The target is a phosphoesterase from [Eubacterium] infirmum.

Target sequence: MKILVISDTHGDIKRAVNLVNSIKAIELIIHCGDNKRDAEKLSERFPDIEVIAVNGNCDMHMGVDFTIVDTEAGDIFVTHGHDYGVGYALDGIVEEAKNYDCRAICFGHTHKPLCMVLGDVVIVNPGSLSEPRGGSKPSCAVITTEGDKLFANIVLYSTVCGVKEERRKSGNLRNMLNYSDGF

Starting minibinder: MKLVDYFKEGGFEVFVVEAEVTKKEAVKLAQRISDVWLEDYNKYRIEITELKPNKYRLSIFAGYDVDALN

The two are predicted to dock like this:
């Protein structure tokens, strides 16, 4: 099963449409909010693909909003994250995923991508296709399930749909990892 | 943190670091790595493994081809 995860499209679905047309075999789209209406537009555009969405902080919705998506590899806890304080700590959404026995978490709000595996839990923020922050680039995530296995990766929009440019490796990551002694 | 291994696997360059940190600190370290990662790569994930109390391994899978999407 292949799942496209996006978030924080803020009224502009052009890049999301391009991703769906370019990535083969998407069976599900998860939209982590801001705006839930953007997910509704995607569902209308692609009626053969299931689209699941939650409300974000910029949506006109009151109360905490989340949903649980069932997969063959376990359940996915989906929230925008604004009610859980994801801007400074992930403890709240991790505890909720544990309370609901979820294998994965999809969230948004920060407009910065994150993909990590902590113990058995996969934790994903796709970033934003429309309004990336913190020096990040337009991005999404792809979740793949194979039996009881669930994998996720951050993917830049430009890699799939943009003009491919030759990139010079800076070596900054290797240098950071070799010389960093603390946080 | 200390880089303890490097190899290539399945279209990724894999960087393995170990740090004597709490679980909470290991998560924040992964977030910091994610903030600087995109300068060199288009595709990534970070796997956090507890080796023992207050010692964690971060396995950083970094690539820039998305062949599995096609």
């Amino acid at each position: 099963m292949k799942i496209l995860v996006i978030s924080d499209t803020h009224g502009d679905i052009k890049r999301a449409v391009n991703l769906v047309n370019s990535i083969k075999a998407i069976e599900l789209i998860i939209h982590c909010g801001d705006n839930k209406r953007d997910a509704e537009k995607l569902s209308e555009r692609f009626p053969d693909i299931e689209v699941i969405a939650v409300n974000g902080n910029c949506d006109m919705h009151m109360g905490v909003d989340f949903t649980i998506v069932d997969t063959e590899a376990g359940d996915i806890f989906v929230t925008h994250g604004h009610d859980y304080g994801v801007g400074y700590a992930l403890d709240g959404i991790v505890e909720e995923a544990k309370n609901y026995d979820c294998r994965a978490i999809c969230f948004g709000h920060t407009h910065k991508p994150l993909c990590m595996v902590l113990g058995d839990v996969v934790i994903v923020n796709p970033g934003s296709l429309s309004e990336p922050r913190g020096g990040s680039k337009p991005s999404c995530a792809v979740i793949t399930t194979e039996g009881d296995k669930l994998f996720a990766n951050i993917v830049l929009y430009s890699t799939v749909c943009g003009v491919k440019e030759e990139r010079r490796k800076s070596g900054n990551l290797r240098n950071m990892l070799n010389y960093s002694d603390g946080f | 943190m200390k880089l303890v291994d490097y190899f290539k696997e399945g279209g990724f360059e894999v960087f393995v670091v170990e740090a004597e940190v709490t679980k909470k600190e290991a998560v924040k370290l992964a977030q910091r790595i994610s903030d600087v990662w995109l300068e060199d790569y288009n595709k990534y994930r970070i796997e956090i493994t507890e080796l023992k109390p207050n010692k964690y391994r971060l396995s950083i899978f970094a690539g820039y081809d998305v062949d599995a999407l096609n």

All structures and binding outcomes here are computed predictions, untested by experiment.

## Round 1

The starting binder is the first template, the best design so far. This round changes leucine 29 to proline and asparagine 42 to methionine. Helical Leu29 has no steady target contact. Asn42, on a strand, pairs backbones with target Leu156 and hydrogen bonds to Thr159 and Arg167. Is the variant predicted to bind more strongly?

Result: No, more weakly. Met42 keeps the pairing but loses the other hydrogen bonds, and proline may distort the helix. Either mutation could be responsible.

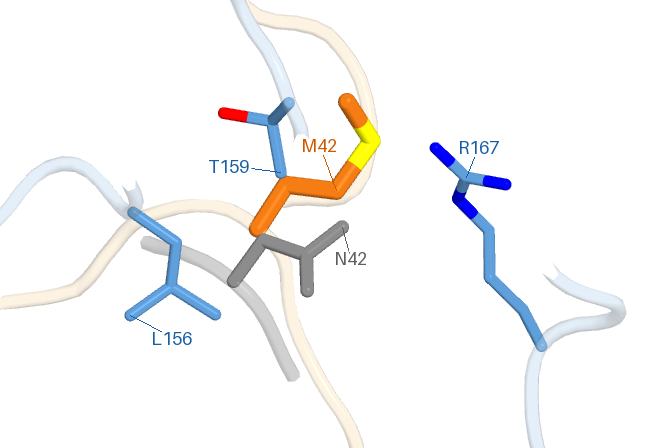
Asparagine 42 to methionine beside target Leu156, Thr159 and Arg167, with the old side chain gray, the new orange and target residues blue. Each close-up shows one of several predicted models, with close polar atoms joined by dashes; the text follows the consensus of the predictions, so the two can differ.

## Round 2

Strand residue Arg45 rests on target Cys115 and hydrogen bonds to Asn153. Can we change arginine 45 to glutamate without losing predicted binding?

Result: No, binding likely drops. Glu45 touches target Val117 instead, and backbone pairing with Ile154 and Leu156 disappears. The shorter, acidic side chain probably supports the strand less well.

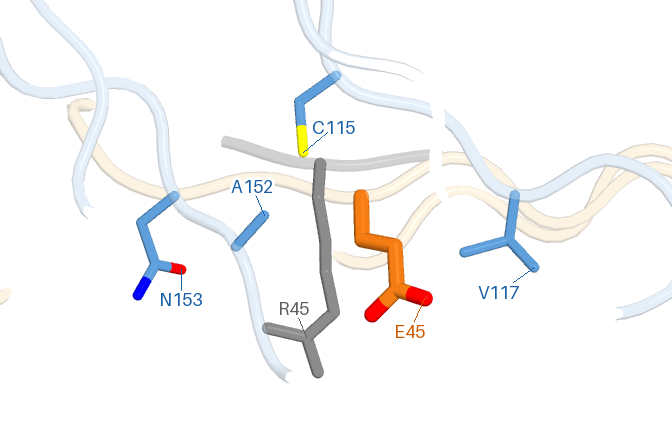
Arginine 45 to glutamate, with target Cys115, Val117, Ala152 and Asn153.

## Round 3

Loop residue Tyr41 lies against target Leu173. Is tyrosine 41 to isoleucine predicted to improve on the template?

Result: Yes, an improvement, and it becomes the template. Ile41 meets target Lys169, while binder Glu13 and Phe15 reach target Ser170. The smaller hydrophobic residue may let this target segment settle closer.

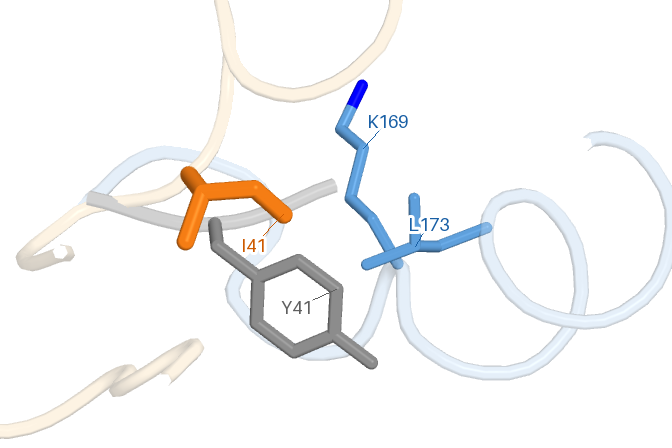
Tyrosine 41 to isoleucine, with target Lys169 and Leu173.

## Round 4

Two loop mutations come together: aspartate 40 to glycine and aspartate 65 to glycine. Asp40 forms a salt bridge with target Lys137 and touches Lys169; Asp65 grazes target Arg167. Is predicted binding weaker or stronger?

Result: Weaker. The glycines only brush the target. Losing the salt bridge and loosening two loops are plausible costs, though the mutations cannot be separated.

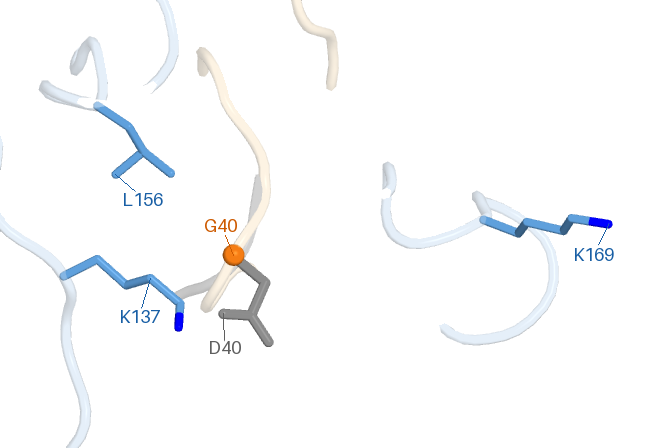
Aspartate 40 to glycine, with target Lys137, Leu156 and Lys169.

## Round 5

Loop residue Leu38 sits against target Leu173. Which is predicted to bind more strongly, the template or leucine 38 to glutamine?

Result: The template. Gln38 merely skims target Gly135, and binder Trp37 leaves target Met176 and Leu177. A polar amide probably substitutes poorly for leucine at this hydrophobic patch.

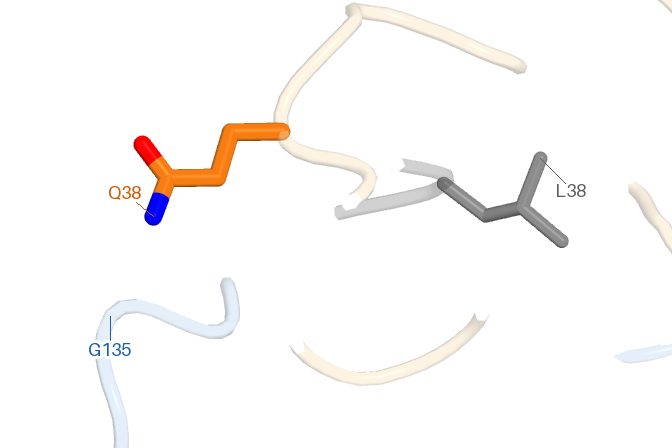
Leucine 38 to glutamine near target Gly135, with the old binder overlaid on the new pose.

## Round 6

The mutations are tyrosine 6 to histidine, phenylalanine 12 to tyrosine and alanine 30 to isoleucine. Strand residues Tyr6 and Phe12 touch target Arg174 and Asn153 respectively; helical Ala30 grazes target Leu114 and Met116. Is the variant a stronger binder in the prediction?

Result: No, it is far weaker. It has no reliably modelled position on the target, so contacts cannot identify the cause.

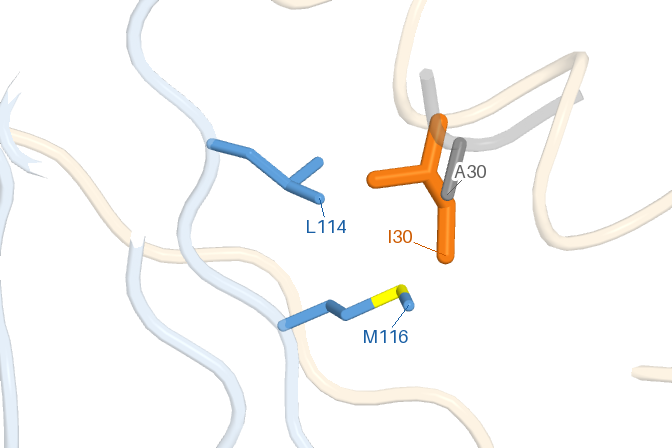
Alanine 30 to isoleucine, with target Leu114 and Met116.

## Round 7

Helical Trp37 covers target Met176, Leu177 and Ser180, while Asn42 bonds to target Leu156 and Thr159. Is predicted binding preserved with tryptophan 37 to valine and asparagine 42 to tyrosine?

Result: No, it likely falls. Val37 reaches only target Leu173, and Tyr42 keeps the backbone pairing without the Thr159 hydrogen bond. Lost hydrophobic coverage at 37 and added bulk at 42 could both matter.

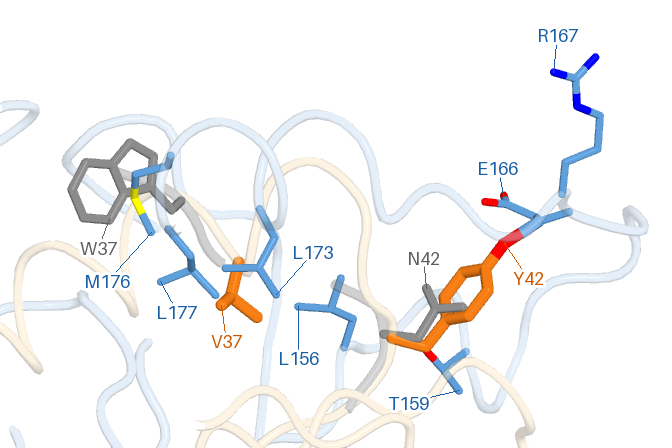
Asparagine 42 to tyrosine and tryptophan 37 to valine, with target Leu156, Thr159, Leu173, Met176 and Leu177.

## Round 8

Terminal Met1 touches target Leu177, and Asp40 pairs with target Lys137. Are methionine 1 to phenylalanine and aspartate 40 to tyrosine a predicted improvement?

Result: No, a large step backward. Phe1 makes only glancing contacts, and Tyr40 trades the salt bridge for target Met176. As in round 4, losing the acid may hurt, but neither round isolates it.

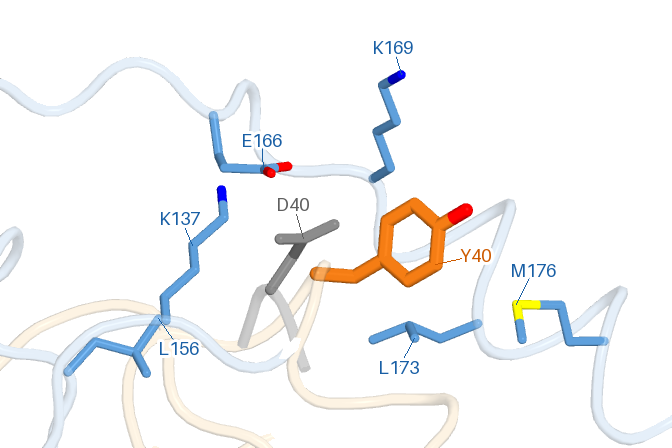
Aspartate 40 to tyrosine, with target Lys137, Lys169 and Met176.

## Round 9

Asn42 pairs backbones with target Leu156 and hydrogen bonds to Thr159. With asparagine 42 to alanine alone, is predicted binding weaker or stronger?

Result: Stronger, and this is the new template. Ala42 keeps the pairing and still touches Thr159, so that hydrogen bond appears dispensable. Binder Tyr64, Val66 and Asn70 gain contacts, suggesting that a small residue lets the binder's tail approach.

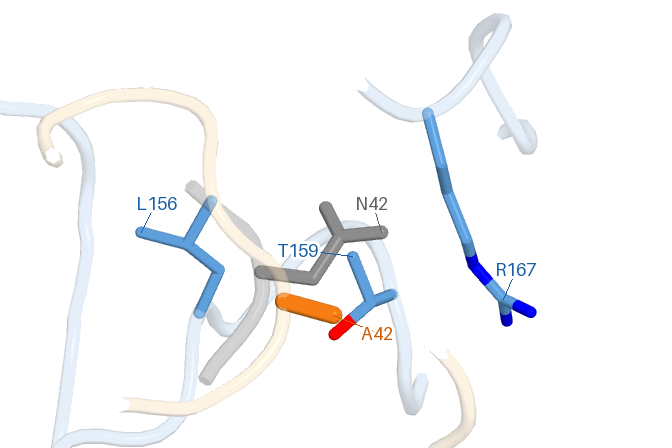
Asparagine 42 to alanine, with target Leu156, Thr159 and Arg167.

## Round 10

Ala42 lies against target Leu156 and Thr159. How does alanine 42 to threonine rank against the template?

Result: The template is predicted to bind far more strongly. Thr42 has the same partners, but binder Trp37, Tyr64 and Val66 each lose a contact. Its branched side chain may crowd a site that suits alanine.

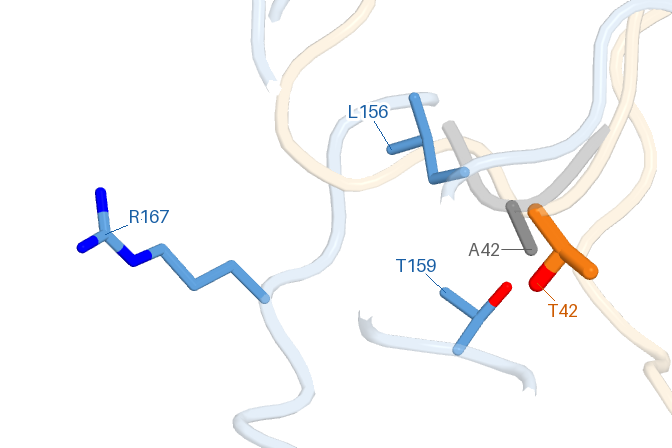
Alanine 42 to threonine, with target Leu156, Thr159 and Arg167.

## Round 11

Leu38 still contacts target Leu173. Does leucine 38 to methionine give a stronger predicted binder?

Result: No, a weaker one. Met38 leaves Leu173 and only brushes target Leu156. Since glutamine also loses this contact, leucine's shape probably matters as well as its hydrophobicity.

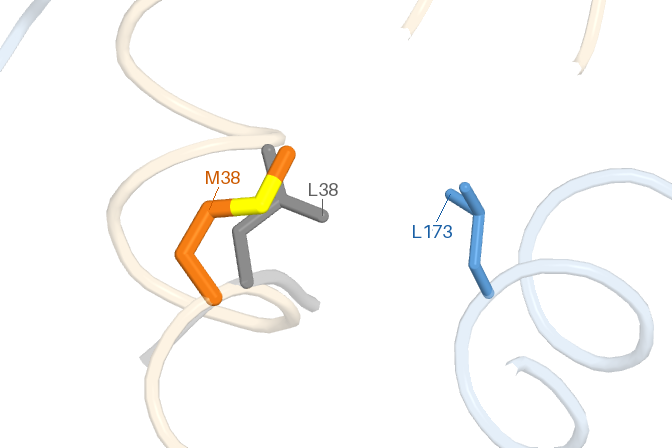
Leucine 38 to methionine, with target Leu173.

## Round 12

The mutations are methionine 1 to histidine, tyrosine 44 to glutamate and aspartate 65 to glutamate. Met1 grazes target Leu177, Ser180 and Asp181, and Asp65 grazes target Arg167. Strand residue Tyr44 meets target Ile154 through both backbone and side chain. Should binding hold up?

Result: No, it is predicted to drop sharply, although His1 gains hydrogen bonds to the target backbone. Glu65 has no steady contact, and Glu44 keeps only its backbone pairing. Uncovering hydrophobic Ile154 is a plausible but unisolated cause.

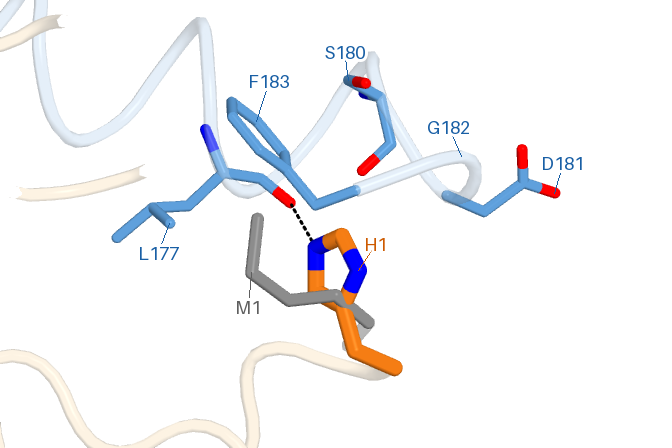
Methionine 1 to histidine, with target Leu177, Ser180, Asp181 and Phe183.

## Round 13

This variant has glutamine 31 to glutamate, glutamate 39 to proline and valine 66 to threonine. Helical Gln31 touches target Leu114. In the loops, Glu39 skims target Gly135, Lys137 and Leu156, while Val66 contacts target Thr159 and Val160. Is an improvement predicted?

Result: Yes, and all three enter the template. Glu31 keeps Leu114, Thr66 keeps Val160, and binder Lys28 hydrogen bonds to target Tyr88's backbone. Proline may steady its loop, but these modest contact changes single out no mutation.

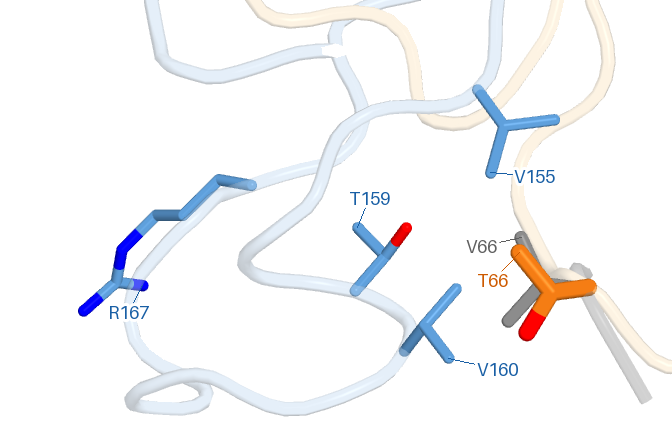
Valine 66 to threonine, with target Val155, Thr159, Val160 and Arg167.

## Round 14

Strand residue Phe7 has no steady target contact; helical Ser34 hydrogen bonds to target Pro113's backbone. Do phenylalanine 7 to tyrosine and serine 34 to tyrosine weaken or strengthen predicted binding?

Result: They weaken it greatly. Tyr7 stays off the target. Tyr34 reaches target Leu114 and Cys115, but binder Asp35 loses packing against target Lys112, perhaps because the ring displaces the helix.

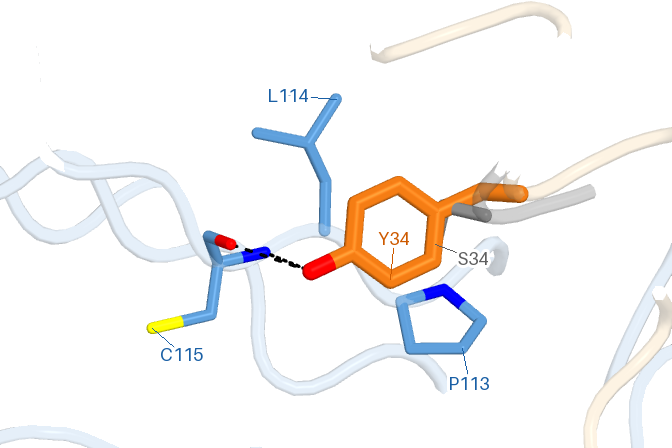
Serine 34 to tyrosine, with target Pro113, Leu114 and Cys115.

## Round 15

Now serine 34 to tyrosine comes alone, replacing the residue bonded to target Pro113. Which ranks higher, variant or template?

Result: The template, by a wide predicted margin, so this mutation suffices for a large loss. Tyr34 again hydrogen bonds to target Cys115's backbone, while binder Asp35 and Leu69 lose packing. The site probably lacks room for a ring.

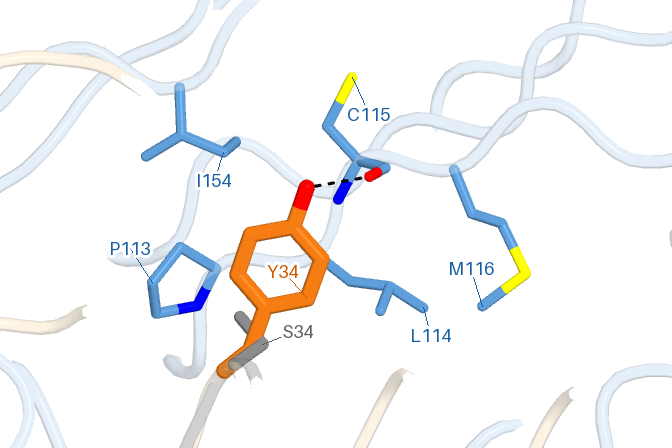
Serine 34 to tyrosine, with target Pro113, Leu114, Cys115, Met116 and Ile154.

## Round 16

The mutations are phenylalanine 15 to leucine, alanine 30 to leucine and isoleucine 48 to arginine. Strand residue Phe15 covers target Leu173, Arg174 and Leu177, and Ala30 grazes target Leu114 and Met116. Strand residue Ile48 contacts target Met116 and Leu118 and pairs with Val117. Is this a stronger predicted binder?

Result: No, a much weaker one, with no dependable placement on the target. Charge at a hydrophobic site, a smaller residue at 15 or crowding at 30 could each contribute.

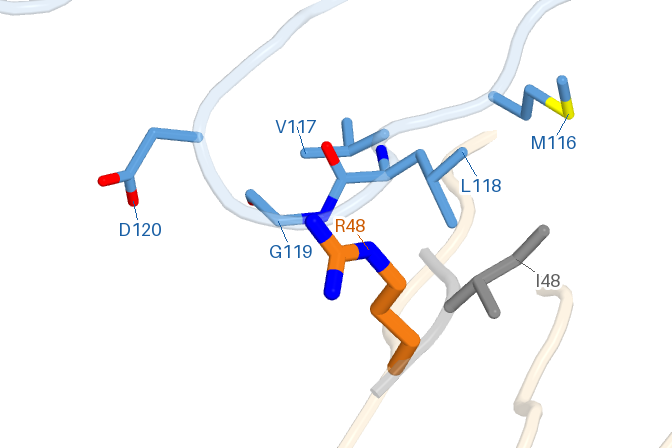
Isoleucine 48 to arginine near target Met116, Val117 and Leu118, with the variant overlaid on the template's pose.

## Round 17

Ser34 bonds to target Pro113, and its helical neighbor Asp35 forms a salt bridge with target Lys112. Can serine 34 to tyrosine be combined with aspartate 35 to glutamate without losing predicted binding?

Result: No, binding likely drops steeply. Both new residues barely reach those partners. The longer acid does not rescue Tyr34, whose bulk may be enough to explain the loss.

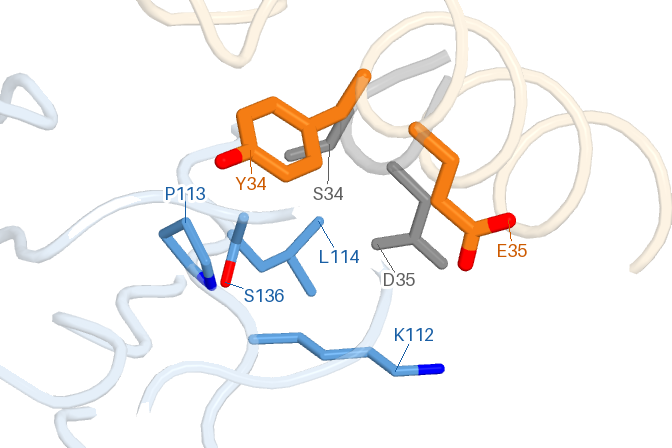
Serine 34 to tyrosine and aspartate 35 to glutamate, with target Lys112, Pro113, Leu114 and Ser136.

## Round 18

On the binder's strands, Leu3 grazes target Arg174 and Asn178, while Arg45 contacts target Cys115 and Asn153. Are leucine 3 to phenylalanine and arginine 45 to phenylalanine predicted to improve on the template?

Result: Yes, and both are kept. Phe3 settles against Arg174, and Phe45 covers Cys115 and Asn153 without the old hydrogen bond. Broader packing may explain the gain, though neither mutation is tested alone.

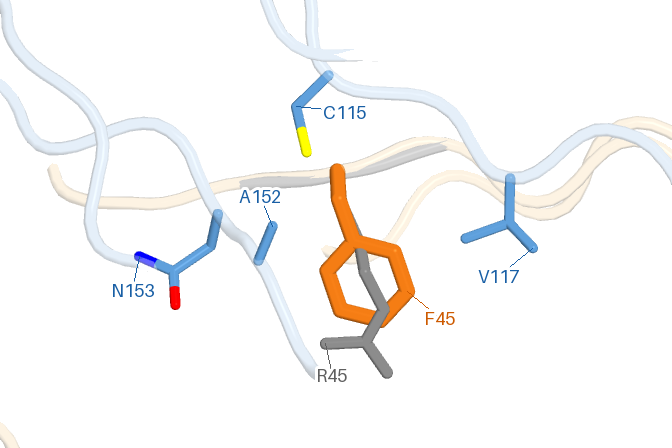
Arginine 45 to phenylalanine, with target Cys115, Val117, Ala152 and Asn153.

## What the predictions favor

The best design carries the mutations from rounds 3, 9, 13 and 18. It has a confidently modelled interface and is predicted to bind far better than the starting binder.

Final sequence: MKFVDYFKEGGFEVFVVEAEVTKKEAVKLAERISDVWLPDIAKYFIEITELKPNKYRLSIFAGYDTDALN

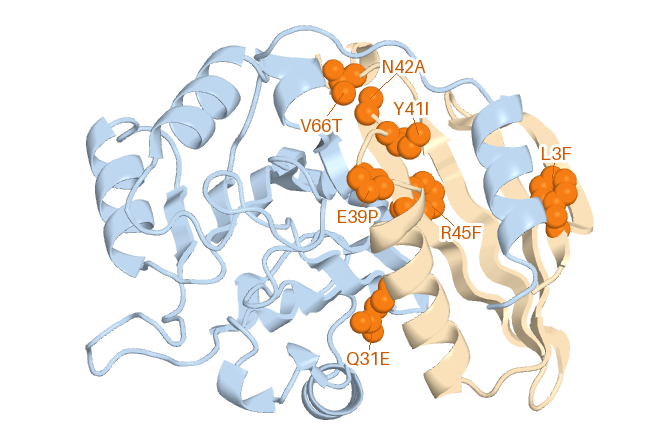
The final complex, with the target pale blue, the binder pale orange and mutated side chains as orange spheres.

The predictions favor a binder strand, residues 42 to 48, that pairs backbones with target Cys115, Val117, Ile154 and Leu156. Along it they prefer alanine at 42, and the best design has aromatic rings at 44 and 45 and isoleucines at 46 and 48. Variants with glutamate at 44 or 45, or arginine at 48, fare worse.

The target helix spanning Leu173 to Ser180 appears to want hydrophobic cover, supplied by binder Phe3, Phe15, Trp37 and especially the leucine at 38. Nearby, binder position 41 favors isoleucine over tyrosine. Binder Asp35 and Asp40 complement target Lys112 and Lys137, though neither is tested alone.

The clearest things to avoid are tyrosine at binder position 34, threonine at 42 and glutamine or methionine at 38. Larger residues at 30 are also suspect, but appear only alongside other mutations. Throughout, a close fit seems to matter more to predicted binding than an extra hydrogen bond.